# Mutating a minibinder against a STAS/SEC14 domain-containing protein

We begin with a 69-residue minibinder that rests two helices against its target, a STAS/SEC14 domain-containing protein from Chloroflexota. Every structure and every binding outcome we discuss comes from computer prediction, not from measurement.

Here is the target: MEWKIEYLADEKLLYIKTKGVLTKEEANSMLRDVVQAMGKYACQKQLVDHRDTVFELTILEYYERPDINKEIGMPYTWKIAMVFKELTENTRFMETVFRNRGYNFRQFDDIDEARAWVLGE

And here is the starting design: NDLILLIKFFRYLVSKMTNTKKLRSALQQAQKVIEVVKKDKELTEEERKELLKMAKELEEYIKEKIAKQ

A model of the two together, with the target as the first chain:
């Protein structure tokens, strides 16, 4: 499991590209790096590209994700577009749980649509 | 209530499971959900009682499905 974080200064957008198998522990580690980068660039918008990533999370781990993210340091002010190769019932469940907790979070299966939404298009 | 959403979604996913290994993992997760309900500080006593009933019914449903394999 690996990720690359790039700040796109012209768009004021943090781009995160992931590859491999995402477990709970890898998600925690990735988010710590994202929190640091969002703070470093004073950034409020992120595009998370999971198109080359397989999620190995349990149903309970999906449910817990927003609480864990809050504990790690994810504020409600972030606007988050998350891109998957395919939208599944699990990714839709996770989106619903994030949105029910008050996060500005949407999932997509098209990176151009996701970029347009997160930038305010 | 997010715990109701979790239990209902879990039951739905289990209903479509046919792999015994996945069902055994789901059983362990359902047992963890029971513990989450027991420890949740924001539930009223009445809510906890109802959610425990729902979570225990989910656990039994999974056990029955494993037994039919």
């Amino acid at each position: 499991m690996e990720w690359k974080i790039e700040y796109l200064a012209d768009e004021k957008l943090l781009y995160i590209k992931t590859k491999g198998v995402l477990t709970k522990e890898e998600a925690n580690s990735m988010l710590r790096d994202v929190v640091q980068a969002m703070g470093k660039y004073a950034c409020q918008k992120q595009l998370v590209d999971h198109r080359d990533t397989v999620f190995e999370l349990t149903i309970l781990e999906y449910y817990e994700r927003p609480d864990i993210n809050k504990e790690i340091g994810m504020p409600y002010t972030w606007k988050i577009a998350m891109v998957f190769k395919e939208l599944t019932e699990n990714t839709r469940f996770m989106e619903t749980v994030f949105r029910n907790r008050g996060y500005n979070f949407r999932q997509f299966d098209d990176i151009d649509e996701a970029r347009a939404w997160v930038l305010g298009e | 209530n997010d715990l109701i959403l979790l239990i209902k979604f879990f039951r739905y996913l289990v209903s479509k499971m046919t792999n015994t290994k996945k069902l055994r993992s789901a059983l362990q997760q359902a047992q963890k959900v029971i513990e989450v309900v027991k420890k949740d500080k924001e539930l009223t006593e009445e809510e906890r009682k109802e959610l425990l009933k729902m979570a225990k019914e989910l656990e039994e449903y999974i056990k029955e499905k494993i037994a039919k394999q």

The binder's first helix supplies most of the interface. Its L6, F9, F10 and L13 gather around target I59, while L3 and L6 lie against target Y63, and L5 and F9 cover target F93. Binder Y12 hydrogen-bonds to target E89, and D2, in the loop ahead of the helix, forms a salt bridge with target R101. From the second helix, Q29 hydrogen-bonds to the backbone of target I59, and V36 touches target L60.

Each candidate is built on the best design so far, which we call the current lead, and compared with it.

## L13H

Binder L13, on the first helix, touches target I59, and we replace it with histidine. Computed binding stays about level, so the starting design remains the current lead.

The histidine still meets I59 and adds a hydrogen bond to target N90. That bond may only repay the cost of taking polar groups out of water.

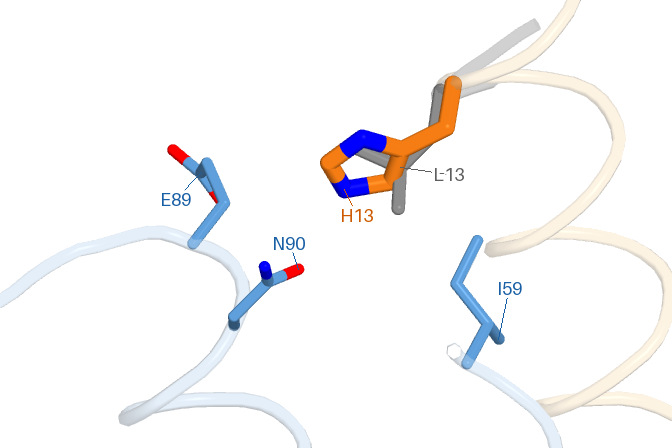
L13H beside target I59, E89 and N90, with the old side chain in gray, the new one in orange and target residues in blue. Dashes in these pictures mark polar contacts in a single prediction; the discussion ignores those that don't recur across predictions.

## F9N

One turn back along the helix, binder F9 spans target I59, E89 and F93. With asparagine in its place, computed binding goes down, and we keep the phenylalanine.

Of those partners, the asparagine retains only F93, although binder L6 picks up target L60. A short polar side chain probably cannot fill this largely nonpolar space.

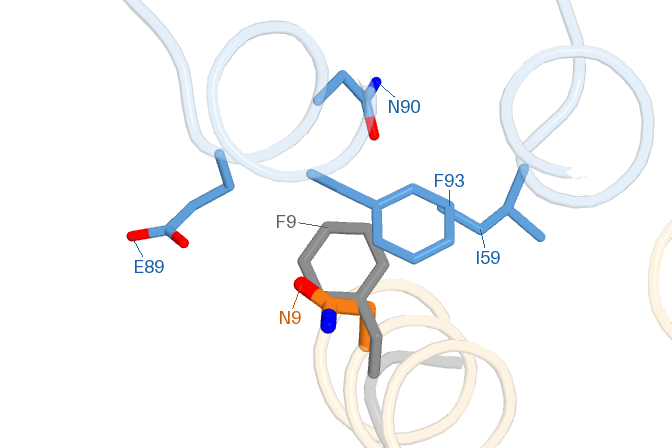
F9N with target I59, E89, N90 and F93.

## L6Y

Binder L6 lies against target I59 and Y63, and this candidate makes it a tyrosine. The mutation is expected to reduce affinity sharply, and it is dropped.

The binder can no longer be placed on the target with confidence, so we have no new contacts to read. Plausibly, a rigid ring with a hydroxyl tip is too much for the middle of the interface to accommodate.

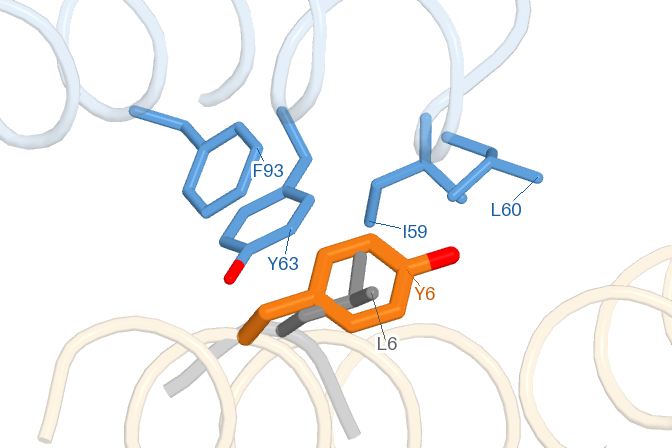
L6Y with target I59, L60, Y63 and F93.

## L6T

Now we give the same leucine, between target I59 and Y63, a smaller replacement, threonine. Computed binding falls, and L6 stays.

Threonine touches target Y63 and F93 but loses I59. Taken with the tyrosine result, this suggests that position 6 needs a nonpolar side chain of about leucine's size.

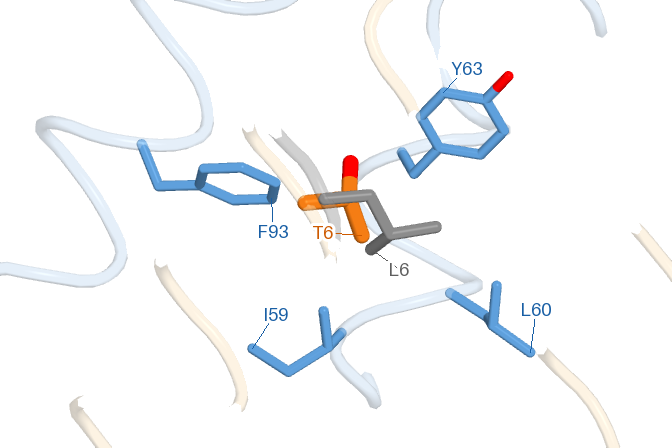
L6T among target I59, L60, Y63 and F93.

## L3V

Near the start of the first helix, binder L3 leans on target Y63. Changing it to valine is expected to reduce affinity, so the current lead stands.

Valine only grazes the ring of Y63. It is shorter than leucine and less comfortable in a helix, and either property could contribute.

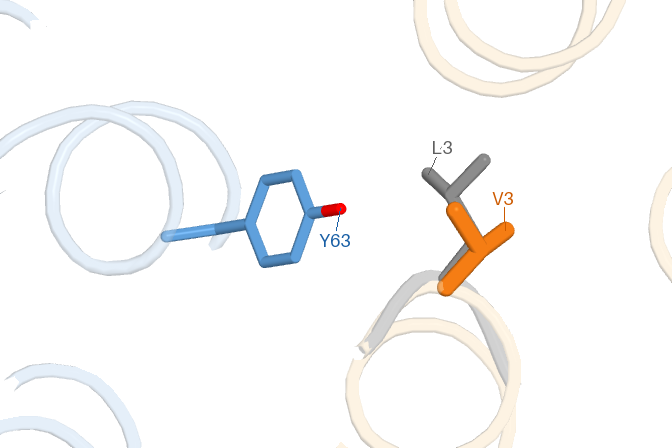
L3V next to target Y63.

## F9W

We return to binder F9, in contact with target I59, E89 and F93, and enlarge its ring to tryptophan. Computed binding goes down, and the candidate is set aside.

Tryptophan keeps E89 and F93 but gives up I59, as asparagine did. Reaching I59 and F93 together seems to depend on shape, which extra bulk does not supply.

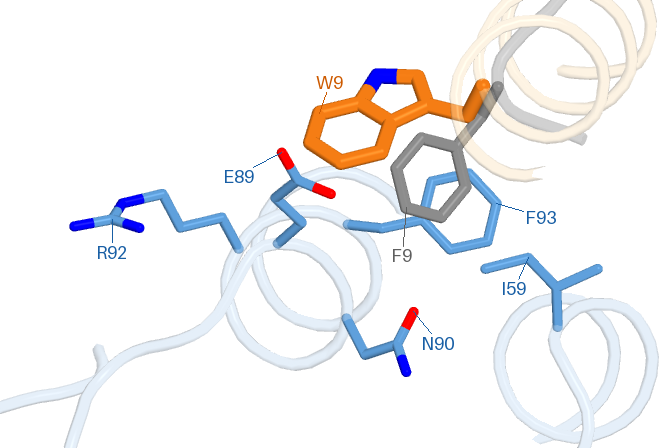
F9W with target I59, E89, N90, R92 and F93.

## F10H

Next door, binder F10 rests on target I59, and here it becomes histidine. Little change in affinity is expected, and we leave the current lead alone.

Histidine makes contact with I59 too. Apparently this spot does not require phenylalanine's particular ring.

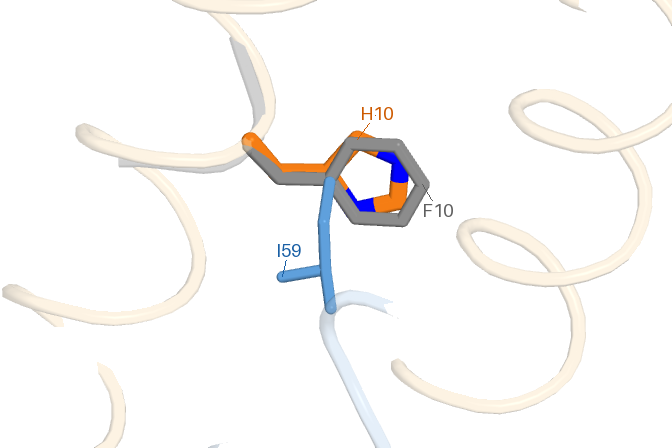
F10H beside target I59.

## V36Y

Over on the second helix, binder V36 touches target L60, and we substitute tyrosine. Computed binding goes up, and V36Y is carried forward in the current lead.

The tyrosine reaches target Y63 and hydrogen-bonds to target E64. Elsewhere, binder Q29 gains contact with target L60 and a hydrogen bond to its backbone, while binder L3 loses Y63. The likely benefit is a side chain long enough to offer a ring to an aromatic neighbor and a hydroxyl to an acidic one.

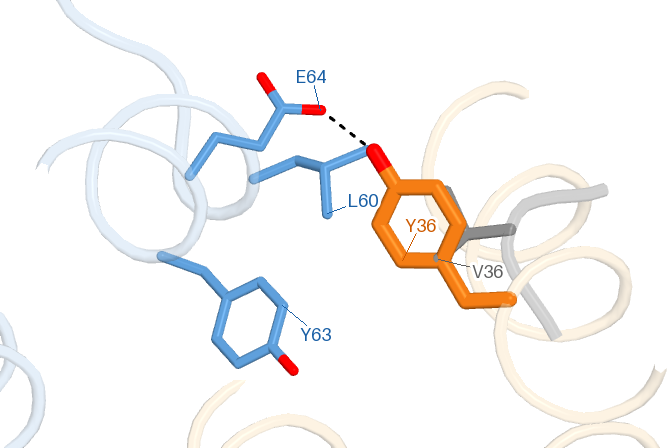
V36Y with target L60, Y63 and E64.

## F9M

With Y36 in place, we change binder F9, still against target I59, E89 and F93, to methionine. This is expected to reduce affinity, so phenylalanine stays.

Methionine keeps the same partners, and binder L3 and L6 gain contact with target Y63 and I59, respectively. However, binder Q29 loses its hydrogen bonds to the backbone of target I59 and L60. The cost may lie there, away from the mutation itself.

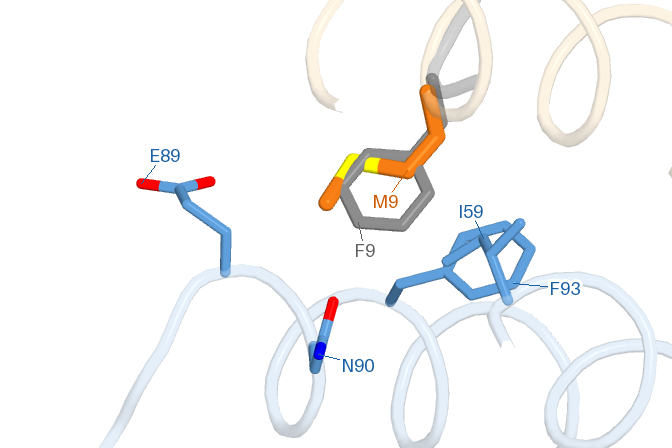
F9M with target I59, E89, N90 and F93.

## D2Y

In the current lead, the binder's loop residue D2 touches target Y63, hydrogen-bonds to N100 and pairs with the positive charge of R101. When it becomes tyrosine, computed binding drops steeply, and we keep the aspartate.

The tyrosine lies against all of these target residues and hydrogen-bonds to the backbone of N100, but the salt bridge is gone. Added contact seems a poor substitute for a small, charged group here.

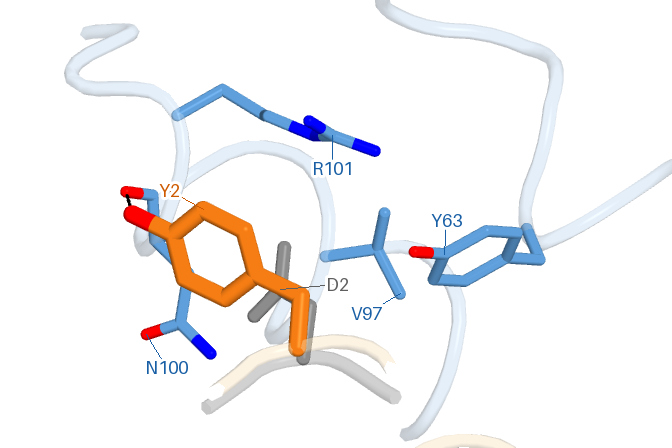
D2Y near target Y63, V97, N100 and R101.

## F10L

Back at binder F10, whose partner is target I59, we try leucine. The mutation is expected to enhance affinity, and it joins V36Y in the current lead.

Leucine also touches I59, so the contacts alone don't explain the gain. It may fit against the branched isoleucine better than a flat ring does, or it may steady the helix.

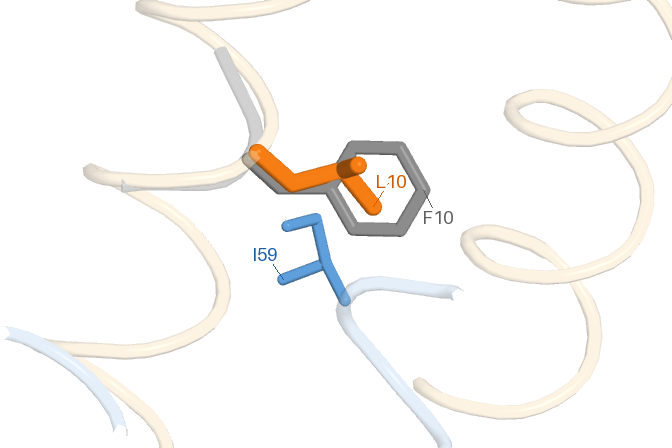
F10L beside target I59.

## Q28N

Binder Q28, on the second helix, has no consistent contact with the target, and we shorten it to asparagine. Computed binding is essentially unchanged, and Q28 remains.

Asparagine finds no lasting partner either, as we might expect of a position outside the interface.

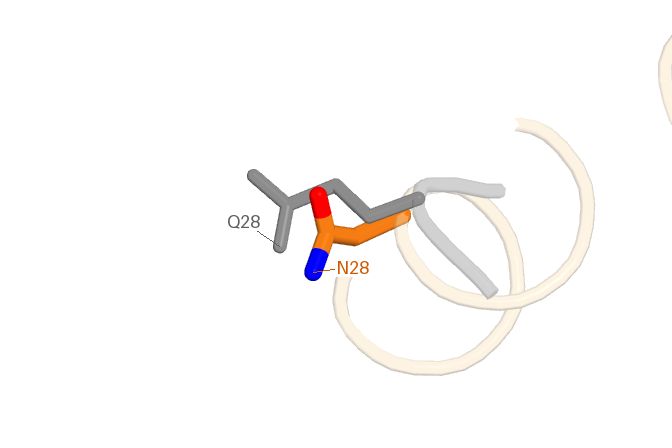
Q28N, with no target residue near enough to be drawn.

## Y36Q

Binder Y36 now lies against target L60 and Y63 and hydrogen-bonds to E64. Putting glutamine there leaves computed binding about where it was, so the tyrosine stays.

Glutamine only brushes those target residues, and the contacts don't explain why so little is lost. The result does caution us against treating the hydrogen bond to E64 as essential.

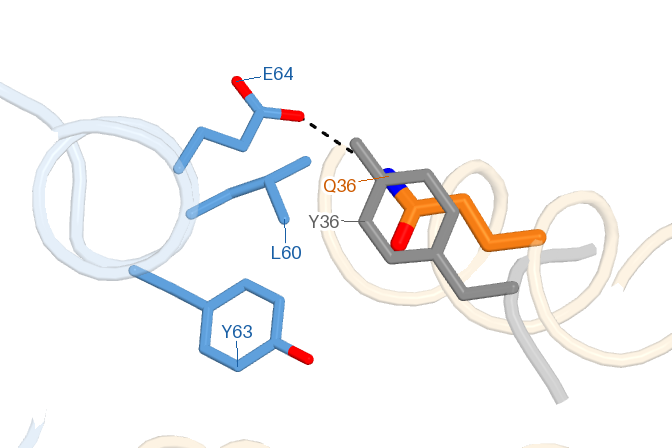
Y36Q with target L60, Y63 and E64.

## F9M alongside L10

Binder F9 still spans target I59, E89 and F93, and we again make it methionine, now with leucine at position 10. This time computed binding goes up. The current lead now carries F9M, F10L and V36Y.

Methionine holds the same partners. Binder D2 gains contact with target V97 and N100, binder L6 gains target I59, and binder Q29 loses its hydrogen bond to the I59 backbone.

Notice that the two F9M candidates differ only at position 10. Perhaps the smaller neighbor lets flexible methionine settle better around I59, so that the value of one mutation depends on another.

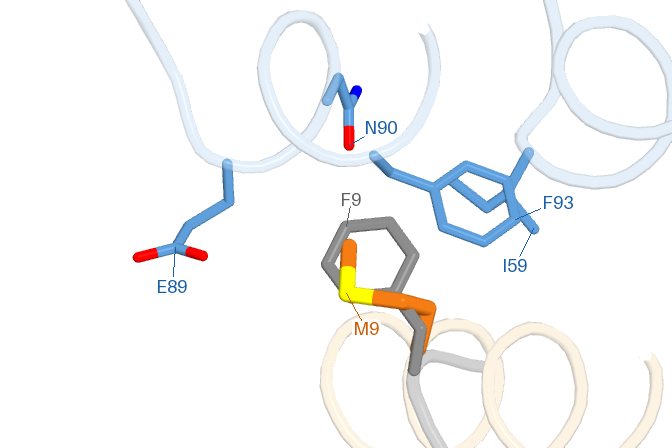
F9M in the design carrying L10, with target I59, E89, N90 and F93.

## L10K

Binder L10 sits against target I59, and this candidate makes it lysine. A large reduction in affinity is expected, and leucine is retained.

The prediction yields no reliable arrangement of the complex. Since the mostly neutral histidine was tolerated here earlier, the likely trouble is a full charge pressed against a hydrophobic patch.

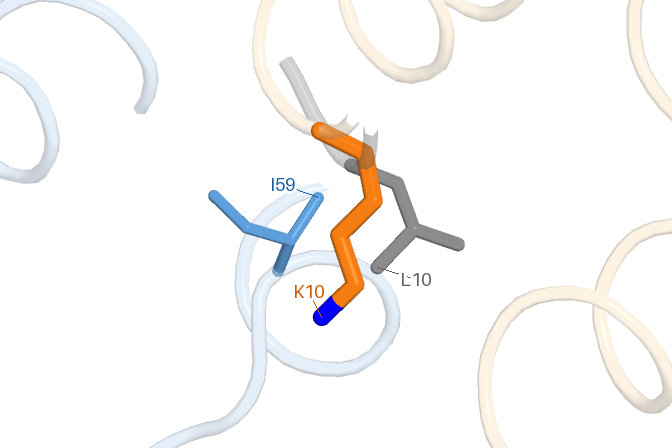
L10K beside target I59.

## V33F

On the second helix, binder V33 makes only glancing contact with target L60. We enlarge it to phenylalanine. Computed binding goes down, and the valine stays.

The ring makes no consistent contact with the target, so the interface offers little explanation. It might disturb how the binder's own helices fit together.

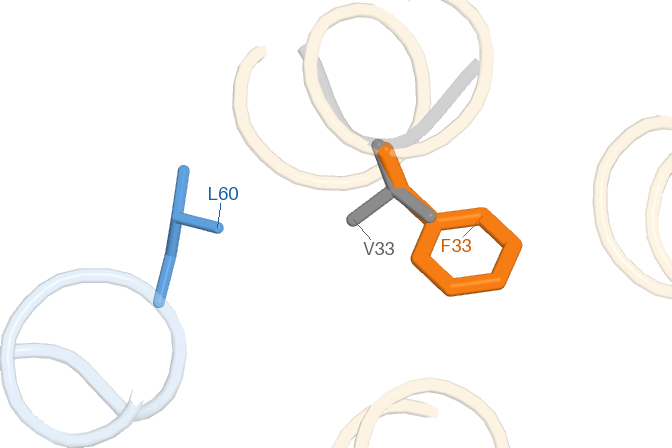
V33F near target L60.

## D2Y alongside M9 and L10

Binder D2 now touches target Y63, V97 and N100, with a hydrogen bond to N100, and we revisit tyrosine. Computed binding again falls a long way, so D2 is kept.

The tyrosine meets target T96 and N100 but loses Y63, V97 and the hydrogen bond. The current lead has no salt bridge to R101 to lose, so that bridge cannot explain both results. A compact, acidic hydrogen-bond acceptor may simply suit this site.

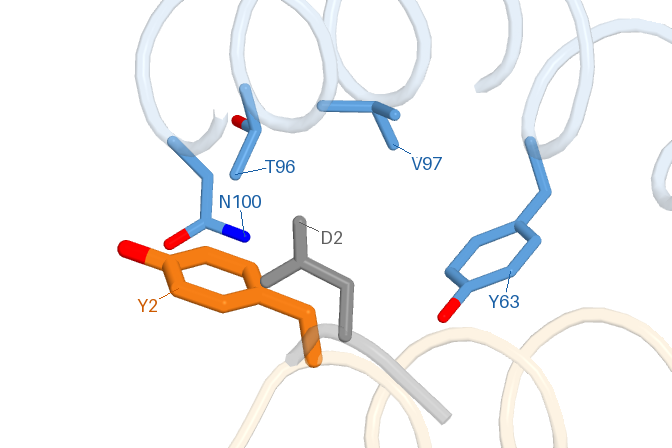
D2Y with target Y63, T96, V97 and N100.

## L13S

Binder L13 still rests on target I59, and we shrink it to serine. Expected affinity hardly moves, and the current lead is unchanged.

Serine maintains contact with I59, while binder D2 loses target V97. With both histidine and serine tolerated, position 13 looks like a forgiving edge of the interface.

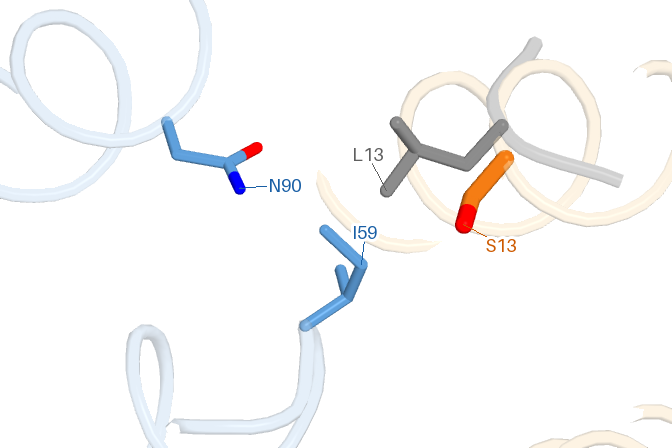
L13S with target I59 and N90.

## Y36V

Binder Y36 contacts target L60, Y63 and E64 and hydrogen-bonds to E64. Restoring the original valine is expected to reduce affinity, so we keep tyrosine.

Valine has no steady hold on the target, and binder D2 no longer packs against target V97 and N100. Because glutamine was tolerated here, reach or a polar tip may matter more than the ring itself.

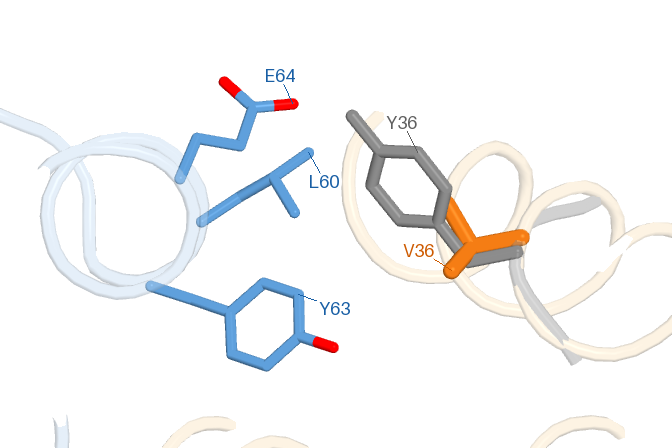
Y36V with target L60, Y63 and E64.

## F9M, F10L and V36Y together

The best design overall carries these three mutations: NDLILLIKMLRYLVSKMTNTKKLRSALQQAQKVIEYVKKDKELTEEERKELLKMAKELEEYIKEKIAKQ

Its computed binding is far above that of the starting design, and its interface is predicted with confidence.

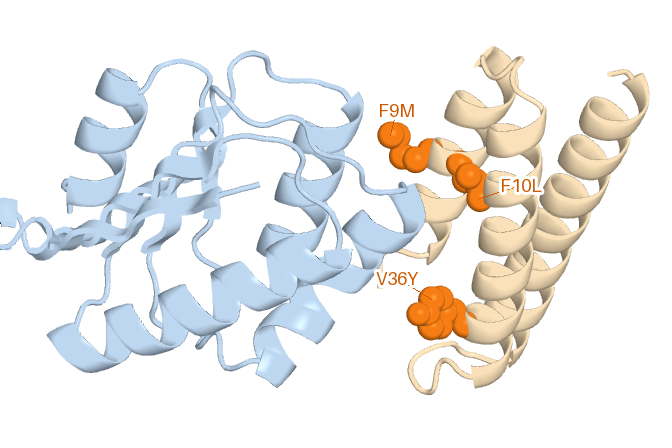
The final complex, with the target in pale blue, the binder in pale orange and the side chains from F9M, F10L and V36Y as orange spheres.

So what does this target want from a binder? The predictions favor medium-sized nonpolar side chains over target I59, L60, Y63 and F93. On the binder's first helix, that means leucine at positions 3, 6 and 10, and methionine at 9, which beats phenylalanine only with L10 beside it. Binder L5 also covers target F93, though we never vary it.

Around that patch, the predictions favor aspartate at binder position 2, hydrogen-bonding to target N100, and a long side chain with a polar tip at 36, tyrosine or about equally glutamine, facing target Y63 and E64. Binder Q29 and K32, both untested, lie against target L60. Positions 13 and 28 tolerate the changes we try.

On the binder, the predictions argue against tyrosine at 2, tyrosine or threonine at 6, asparagine or tryptophan at 9, lysine's charge at 10, a bulky ring at 33, and valine's short reach at 3 or 36.